The target is heat shock protein 15, a small bacterial RNA-binding protein associated with the large ribosomal subunit. The site considered here spans several strands, their adjoining loops and parts of nearby helices, and the binder is an antibody Fv.

Target sequence: MSEQVRLDKWLWAARFFKTRGMAQKAIDGGKVHYNGARTKVSKIVEPGALLALPQGWDRVEVEIIDVSDKRRGASEAQALYRETPASIERRTREAEIRRMDKSMQPPKGRPDRRARRDIQNFQRHQHDDS

Starting design: VH: QVQLQQSDAELVKPGASVKISCKASGYTFTSSLMHWVKQKPEQGLEWIGYIIPNRGKTKYNEKFKGKATLTADKSSSTAYMQLNSLTSEDSAVYFCKMWSFDYWGQGTTLTVSS VL: DIVMTQSQKFMSTSLGNRVSVTCKASQNINKYLAWFQQKPGQSPKTLIYSASTRQSGVPDRFTGSGSGTDFTLTINNVQSEDLAEYFCQQFASSPRTFGGGTKLEIK

Here is the predicted structure of the unmutated complex.
Amino acid sequence: MSEQVRLDKWLWAARFFKTRGMAQKAIDGGKVHYNGARTKVSKIVEPGALLALPQGWDRVEVEIIDVSDKRRGASEAQALYRETPASIERRTREAEIRRMDKSMQPPKGRPDRRARRDIQNFQRHQHDDS
Amino acid sequence: QVQLQQSDAELVKPGASVKISCKASGYTFTSSLMHWVKQKPEQGLEWIGYIIPNRGKTKYNEKFKGKATLTADKSSSTAYMQLNSLTSEDSAVYFCKMWSFDYWGQGTTLTVSS
Amino acid sequence: DIVMTQSQKFMSTSLGNRVSVTCKASQNINKYLAWFQQKPGQSPKTLIYSASTRQSGVPDRFTGSGSGTDFTLTINNVQSEDLAEYFCQQFASSPRTFGGGTKLEIK
């Protein structure tokens, strides 16, 4: 028996956003795509659907693995989704380019804020909200 | 190196049941859906359903409700599909697969013959 | 159920040519479509998902296009290893359904 969970609540439960309101704003602003298209906050999520959304410097794509309307610990939240291989590959390649650009040719022009963020390589997997 | 290793081909009589296994390795078993697909020669592919291994929740194509039962054993990283009340229409190759990662098992051929 | 139609069961081409495999849905499925390749004696392999997103490791000579009801898989610069059957599948509605397949032969 599948539970019906709204996308805004699911994103909050999965810890992509600290509040449901932040999730709603991201959806309404067109930053969250469901199966390749803009969507609504009220979209009922289904296991197997693909979500694309911003996470820090990256845009990540995840598959919905399970549904929940409860925000629990980080490990429970991570069990709700999995980043796609294409997303991991793209994110890793972009992070390598960013590292090489900074270390070999420090041109003028790159915003200090990008250079000044905690610039550890982005994790290969989804960002943990813990 | 993700691998999905399915159980061997089966030859069974009408009316019997069979349980096909799909053992996963090279990834965390509970972090992906497991789908099952039927392929008959000349008739193409049919989606049977999926299981969410972490919680054991399933979704079925209505055509296969009552015919197929999907289960998962987290301790052995193995998904199972049981097929009941077999008839010749159940003769096919059956695949397990992960949708997002494009990993298909090698297929299990089921032959139902009197 | 959403019916997926691949009107050509067989297509024949020569090495280096461009070929297009078509798939039509019985109702609007937006971009919720995947393309699979199945070589003789092998399991299927995902080429394209979400209508146009290439799966990791798939050569860029495979491209997907379309939305709504009409979809196309285009194979540029056909190679001998492209001898296979190609299926579309929708995942917009349960049950997920497949097209009947298109066999590509290389002259």

Residues are numbered sequentially along each chain, rather than by an antibody scheme. All the structures and outcomes described here are computed predictions, and none has been measured in an experiment. Each round mutates the best design so far, called the incumbent, and is judged against it.

## Round 1: VH unchanged, VL 49 mutated

The first mutation is VL tyrosine 49 to lysine. This framework tyrosine rests against target Glu61 and hydrogen bonds to it. The variant ranks worse and is set aside. Although lysine could in principle pair with glutamate, it finds no lasting partner, perhaps because a flexible chain positions its polar tip less reliably than a ring does.

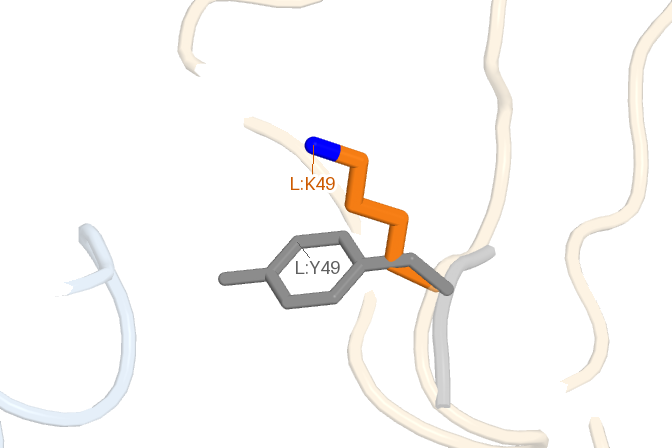
VL tyrosine 49 to lysine, with the old binder overlaid on the new pose, the old side chain gray and the new orange; target residues, blue in other close-ups, are too distant to appear. These views use one predicted model apiece and draw its polar contacts as dashes; the discussion ignores those that don't recur across predictions.

## Round 2: VH 33, 55 and 57

Three VH mutations come together: leucine 33 to valine, arginine 55 to asparagine and lysine 57 to arginine. Leu33 lies against target Pro47 and Ile65, Arg55 forms a salt bridge with target Asp66, and Lys57 has no regular partner. The predicted effect is strongly negative. No reliable pose emerges, and this round alone cannot assign the blame.

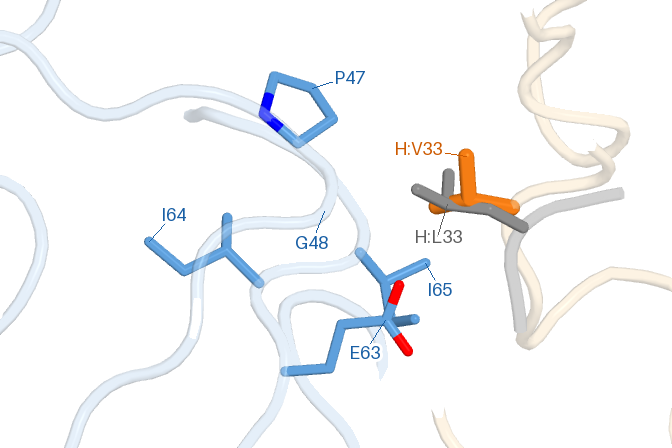
VH leucine 33 to valine, near target Pro47, Glu63 and Ile65.

## Round 3: VL 91

Mutating VL phenylalanine 91 to glutamine replaces a ring that only grazes target Asn35. The ranking hardly moves, and the incumbent stays. Glutamine makes no persistent contact, which suggests that the ring contributes little in this pose.

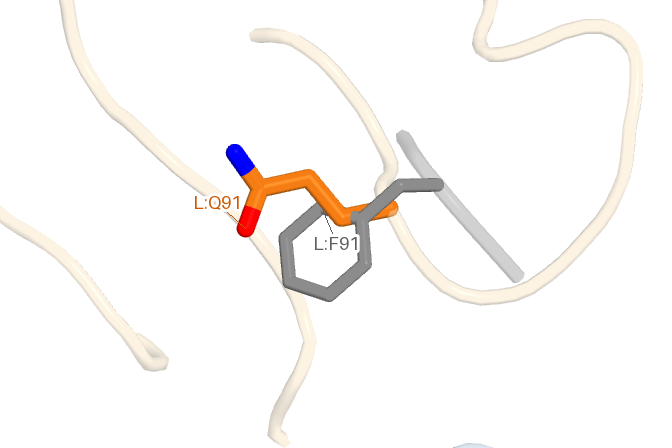
VL phenylalanine 91 to glutamine, with the old binder overlaid on the new pose and no target residue in range.

## Round 4: VH 31, 100 and 101

This round changes VH serine 31 to glutamate, serine 100 to methionine and phenylalanine 101 to tyrosine. Ser31 brushes target Ile65 and Arg82, Ser100 hydrogen bonds to target Glu63, and Phe101 leans on Arg82. The predicted effect is neutral, so none is kept.

Glu31 remains peripheral, while Met100 trades the hydrogen bond for packing against target Leu50 and Thr84. Tyr101 touches target Arg82 and Pro85 and hydrogen bonds to the target backbone at Glu83. The gains and losses may cancel.

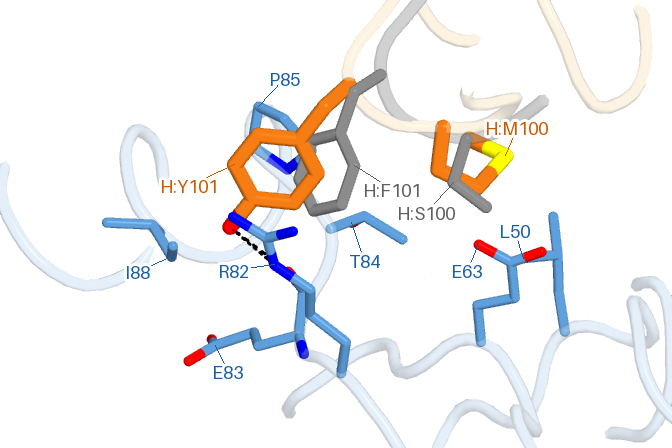
VH phenylalanine 101 to tyrosine and serine 100 to methionine, among target Leu50, Arg82, Glu83, Thr84 and Pro85.

## Round 5: VH 33 and 101, VL 96

VH leucine 33 to lysine and phenylalanine 101 to glutamate accompany VL arginine 96 to valine. The leucine covers target Pro47 and Ile65, the phenylalanine meets target Arg82, and the arginine skims target Pro47 and Gly48. This design ranks far worse and cannot be placed with confidence. Putting a charge against nonpolar Pro47 and Ile65 is a plausible cause, though it is not tested alone.

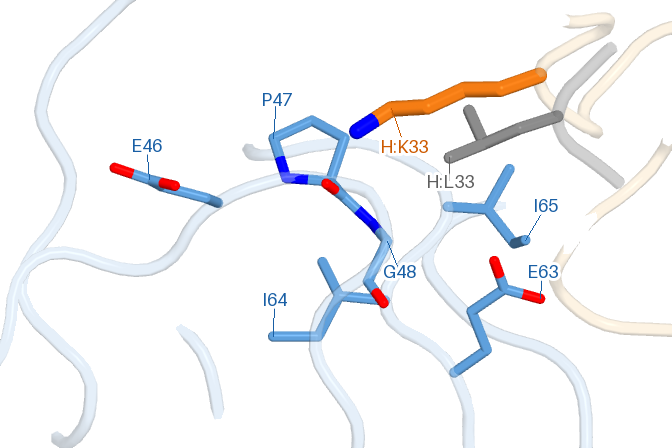
VH leucine 33 to lysine, overlaid on the earlier pose beside target Glu46, Pro47 and Ile65.

## Round 6: VH 54

The mutation VH asparagine 54 to lysine alters a residue with no stable target contact. It leaves the ranking about level and is not retained. The lysine reaches target Ala79, but touching so small a side chain apparently adds little.

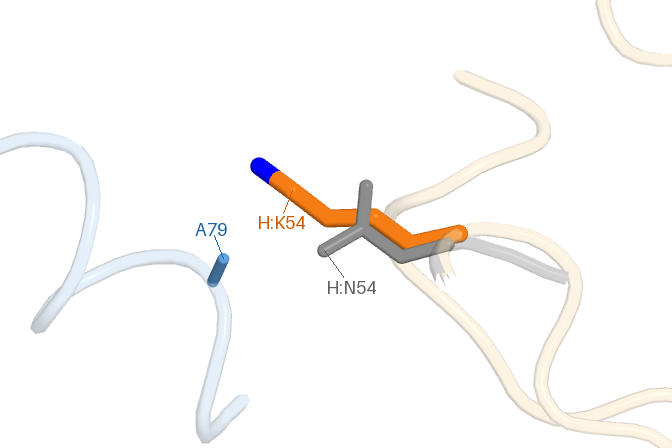
VH asparagine 54 to lysine, beside target Ala79.

## Round 7: VH 33

VH leucine 33 to valine now appears alone, at the contact with target Pro47 and Ile65. The predicted effect is large and negative, and the pose becomes uncertain. Valine is still hydrophobic, but it is shorter and branches closer to the backbone, so it probably cannot fill the same space. This mutation could by itself account for round 2.

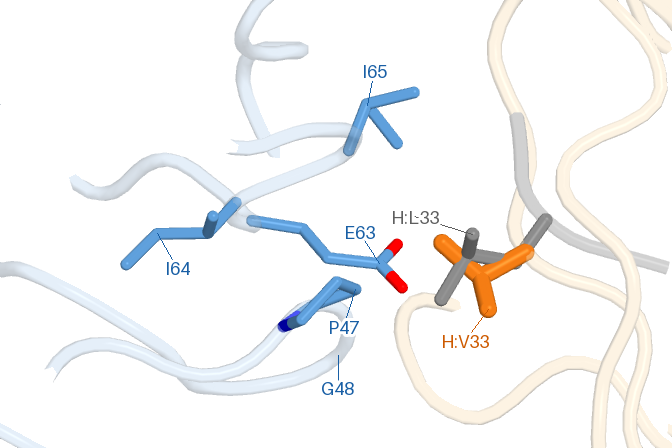
VH leucine 33 to valine, facing target Pro47, Gly48 and Ile65.

## Round 8: VH 32 and 55, VL 49

Here VH serine 32 to isoleucine and arginine 55 to tyrosine join VL tyrosine 49 to arginine. The old residues respectively graze target Ile65, pair with target Asp66 and hydrogen bond to target Glu61. The result ranks far worse, with no dependable pose. Losing both polar interactions may contribute, but the effects cannot be separated.

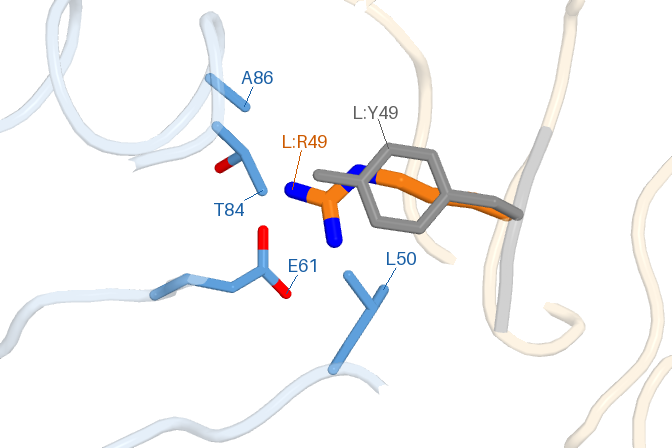
VL tyrosine 49 to arginine, overlaid on the earlier pose near target Leu50, Glu61, Thr84 and Ala86.

## Round 9: VH 30, 33 and 101

The VH mutations are threonine 30 to serine, leucine 33 to valine and phenylalanine 101 to leucine. Thr30 just reaches target Ile65, Leu33 sits on target Pro47 and Ile65, and Phe101 contacts target Arg82. The predicted effect is sharply negative, and the complex has no trustworthy arrangement. Given round 7, Val33 is a sufficient explanation, so little is learned about its companions.

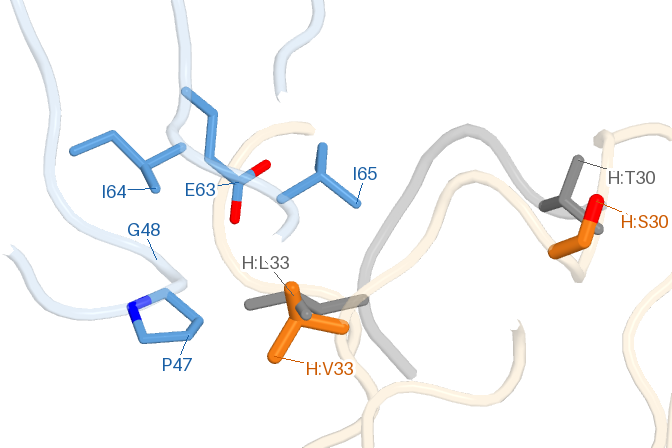
VH leucine 33 to valine and threonine 30 to serine, with target Pro47, Glu63 and Ile65.

## Round 10: VL 32, 49 and 96

VL receives tyrosine 32 to asparagine, tyrosine 49 to histidine and arginine 96 to leucine. On the target, these residues respectively press against Asn35, hydrogen bond to Glu61, and brush Pro47 and Gly48. The variant ranks worse. Asn32 barely reaches Asn35, and the other two lose their contacts. As in round 1, the missing Glu61 bond may be part of the cost.

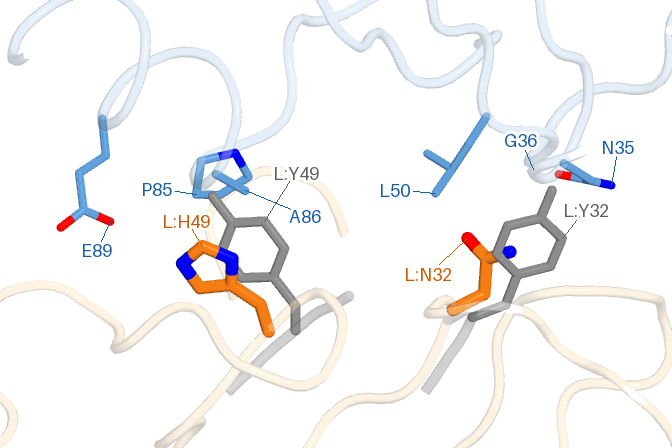
VL tyrosine 49 to histidine and tyrosine 32 to asparagine, with the old binder overlaid on the new pose, near target Asn35, Leu50 and Ala86.

## Round 11: VH 100

Changing VH serine 100 to alanine removes the hydroxyl that bonds to target Glu63. The rank is essentially unchanged, leaving the starting design as incumbent. Alanine settles against target Arg82, so the hydrogen bond seems either dispensable or compensated.

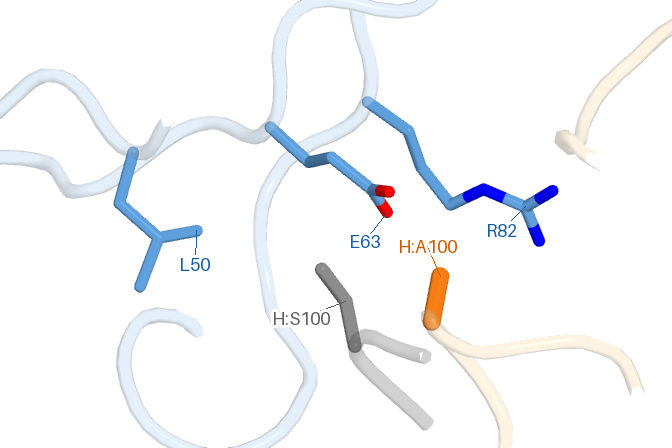
VH serine 100 to alanine, with target Leu50, Glu63 and Arg82.

## Round 12: VH 31, 54 and 55

This round combines VH serine 31 to valine, asparagine 54 to glycine and arginine 55 to asparagine. Ser31 lightly touches target Ile65 and Arg82, Asn54 has no steady partner, and Arg55 makes the salt bridge to target Asp66. The predicted effect is positive, and all three enter the new incumbent.

The pose shifts: Val31 meets target Ala79, Gly54 stays free, and Asn55 hydrogen bonds to Asp66 while VH Lys57 takes over the salt bridge. VH Trp99 gains contact with Arg82, and VH Ser100 bonds to the backbone of target Gly48. The benefit may come from this broader reseating, and no single mutation can be credited.

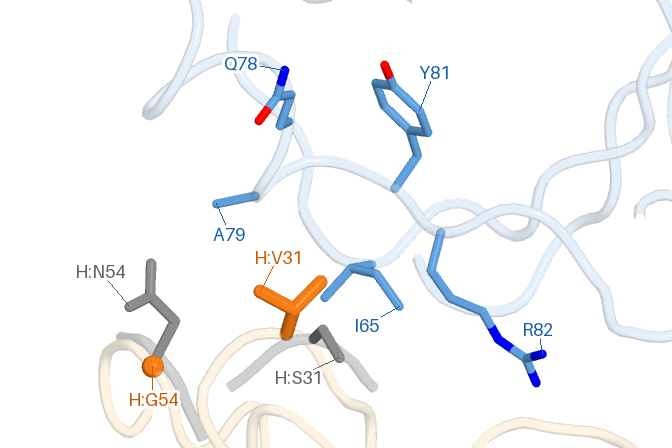
VH serine 31 to valine and asparagine 54 to glycine, near target Ile65, Ala79 and Arg82.

## Round 13: VH 99

VH tryptophan 99 to asparagine replaces a large ring lying against target Glu63 and Arg82. The design ranks far worse and is discarded. With no reliable pose to inspect, a reasonable inference is that asparagine, in these surroundings, gives up the packing without supplying a useful substitute.

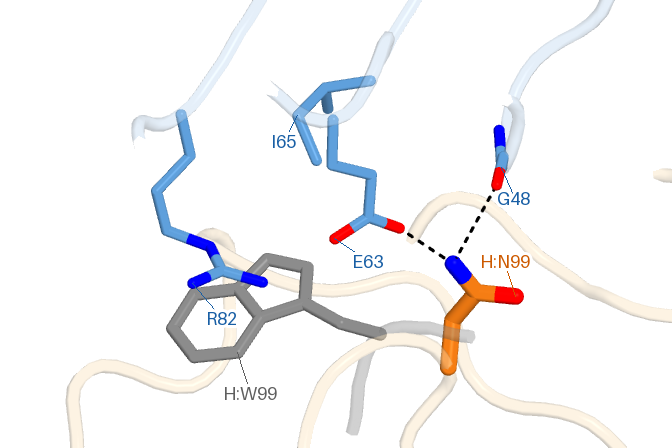
VH tryptophan 99 to asparagine, among target Gly48, Glu63, Ile65 and Arg82.

## Round 14: VL 32

The next mutation, VL tyrosine 32 to threonine, removes a ring that now contacts target Tyr34 and Asn35. The variant ranks better and becomes the incumbent. Threonine keeps only the Asn35 contact, and VH Asp102 comes close to the similarly charged target Glu63. These contacts do not explain the gain, although a compact residue may fit this target loop more easily.

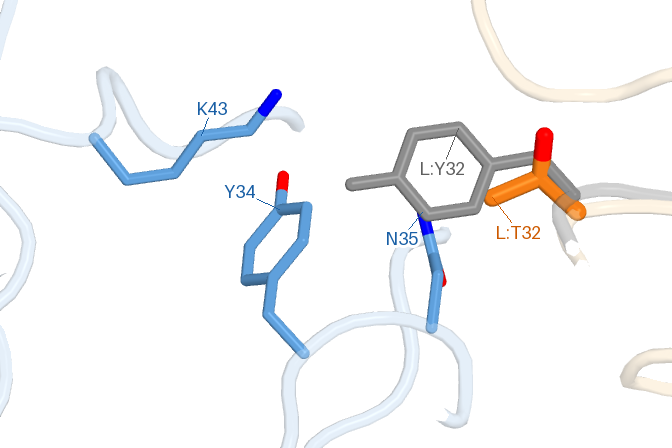
VL tyrosine 32 to threonine, beside target Tyr34, Asn35 and Lys43.

## Round 15: VH 27 and 31, VL 32

VH tyrosine 27 to lysine and valine 31 to tryptophan come with VL threonine 32 to serine. Tyr27 has no consistent contact, Val31 rests on target Ala79, and Thr32 on target Asn35. Together their predicted effect is neutral, and the incumbent stands.

Lys27 reaches target Asp129 and Ser130, Trp31 lies against target Arg82, and Ser32 only skims Asn35. VL Lys31 also meets target Gly36, and VH Asp102 no longer crowds target Glu63. These exchanges appear to balance.

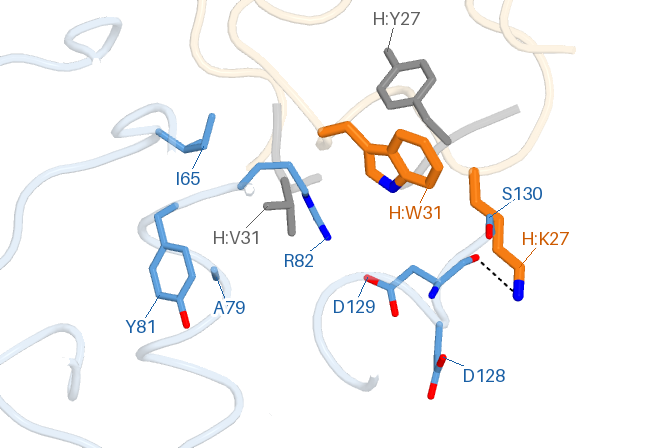
VH valine 31 to tryptophan and tyrosine 27 to lysine, with target Ala79, Arg82, Asp129 and Ser130.

## Round 16: VH 99 and 102, VL 32

The mutations are VH tryptophan 99 to serine, VH aspartate 102 to glycine and VL threonine 32 to alanine. Trp99 lies against target Glu63 and Arg82, Asp102 forms a salt bridge with Arg82 but sits near Glu63, and Thr32 touches target Asn35. This combination ranks better and is carried forward.

Ser99 hydrogen bonds to Glu63, Gly102 makes no stable contact, and Ala32 still meets Asn35. VH Met98 now reaches Arg82, VL Asn30 touches target Ala37, and VL Lys31 bonds backbone to backbone with Asn35. Packing is lost between VL Tyr49 and target Glu61, and between VL Phe91 and Asn35. A new hydrogen bond together with relief of charge repulsion may explain why tryptophan can be spared here, unlike in round 13, but no mutation is isolated.

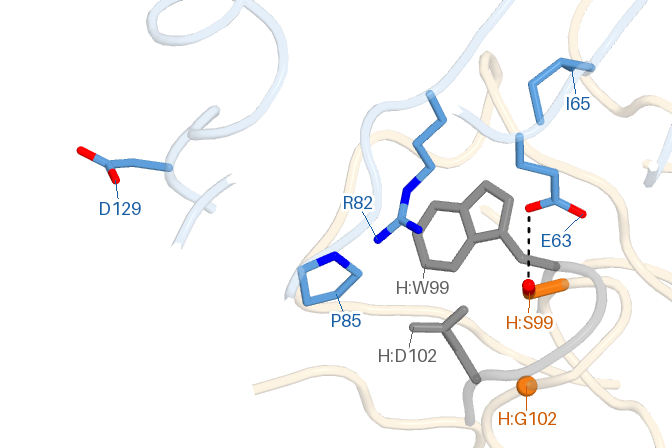
VH tryptophan 99 to serine and aspartate 102 to glycine, near target Glu63, Ile65 and Arg82.

## Round 17: VH 31, 99 and 100

VH takes valine 31 to serine, serine 99 to tryptophan and serine 100 to leucine. Val31 contacts target Ala79, and Ser99 bonds to target Glu63. Ser100 bonds to the backbone of target Gly48 and, through its own backbone, to Glu63. The predicted effect is negative, so the incumbent remains.

Ser31 only grazes the target, while Trp99 and Leu100 rest against target Glu63 and Leu50, respectively, without the hydrogen bonds. VH Lys57 and Met98 also lose packing on target Asp66 and Arg82. Bulk seems a poor exchange for this polar network, though losing Val31 may matter too.

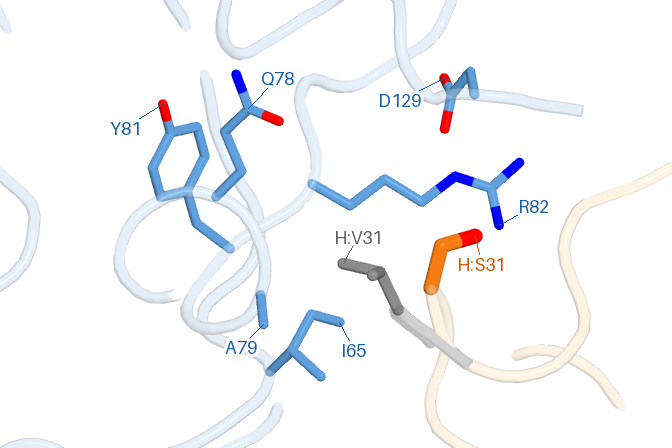
VH valine 31 to serine, near target Ile65, Ala79, Arg82 and Asp129.

## The resulting design

The best design is that of round 16, which ranks far better than the start. It carries the new residues VH Val31, Gly54, Asn55, Ser99 and Gly102, and VL Ala32.

Final design: VH: QVQLQQSDAELVKPGASVKISCKASGYTFTVSLMHWVKQKPEQGLEWIGYIIPGNGKTKYNEKFKGKATLTADKSSSTAYMQLNSLTSEDSAVYFCKMSSFGYWGQGTTLTVSS VL: DIVMTQSQKFMSTSLGNRVSVTCKASQNINKALAWFQQKPGQSPKTLIYSASTRQSGVPDRFTGSGSGTDFTLTINNVQSEDLAEYFCQQFASSPRTFGGGTKLEIK

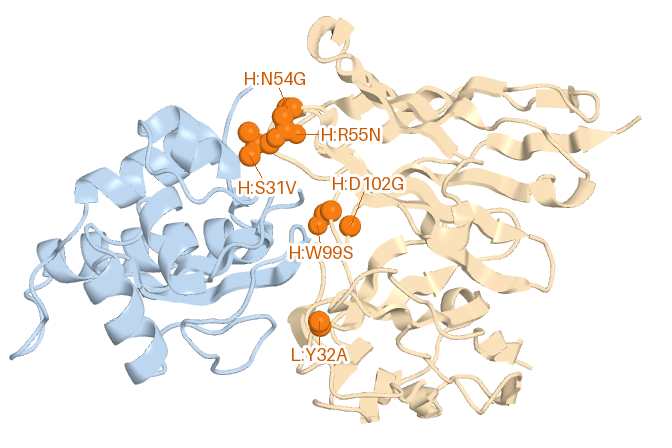
The whole final complex, with the target pale blue, the binder pale orange and side chains that differ from the start as orange spheres.

The predictions favor a binder that keeps leucine at VH 33 against target Pro47 and Ile65, flanked by VH Tyr50 and Ile52, and tyrosine at VL 49 to hydrogen bond with target Glu61. At VL 32 they favor a compact residue, threonine or alanine, beside target Asn35.

Other preferences rest on combined mutations. VH Asn55 and Lys57 give target Asp66 a hydrogen bond and a positive charge, while VH Val31 offers target Ala79 a nonpolar surface. Serines at VH 99 and 100, accompanied by glycine at VH 102, engage target Glu63 and Gly48.

The changes to avoid, as modelled, are shortening VH Leu33, putting lysine at VL 49, and replacing VH Trp99 with asparagine alone. A charge at VH 33, an acid near target Glu63, and bulky residues at both VH 99 and 100 also look unfavorable, on less direct evidence.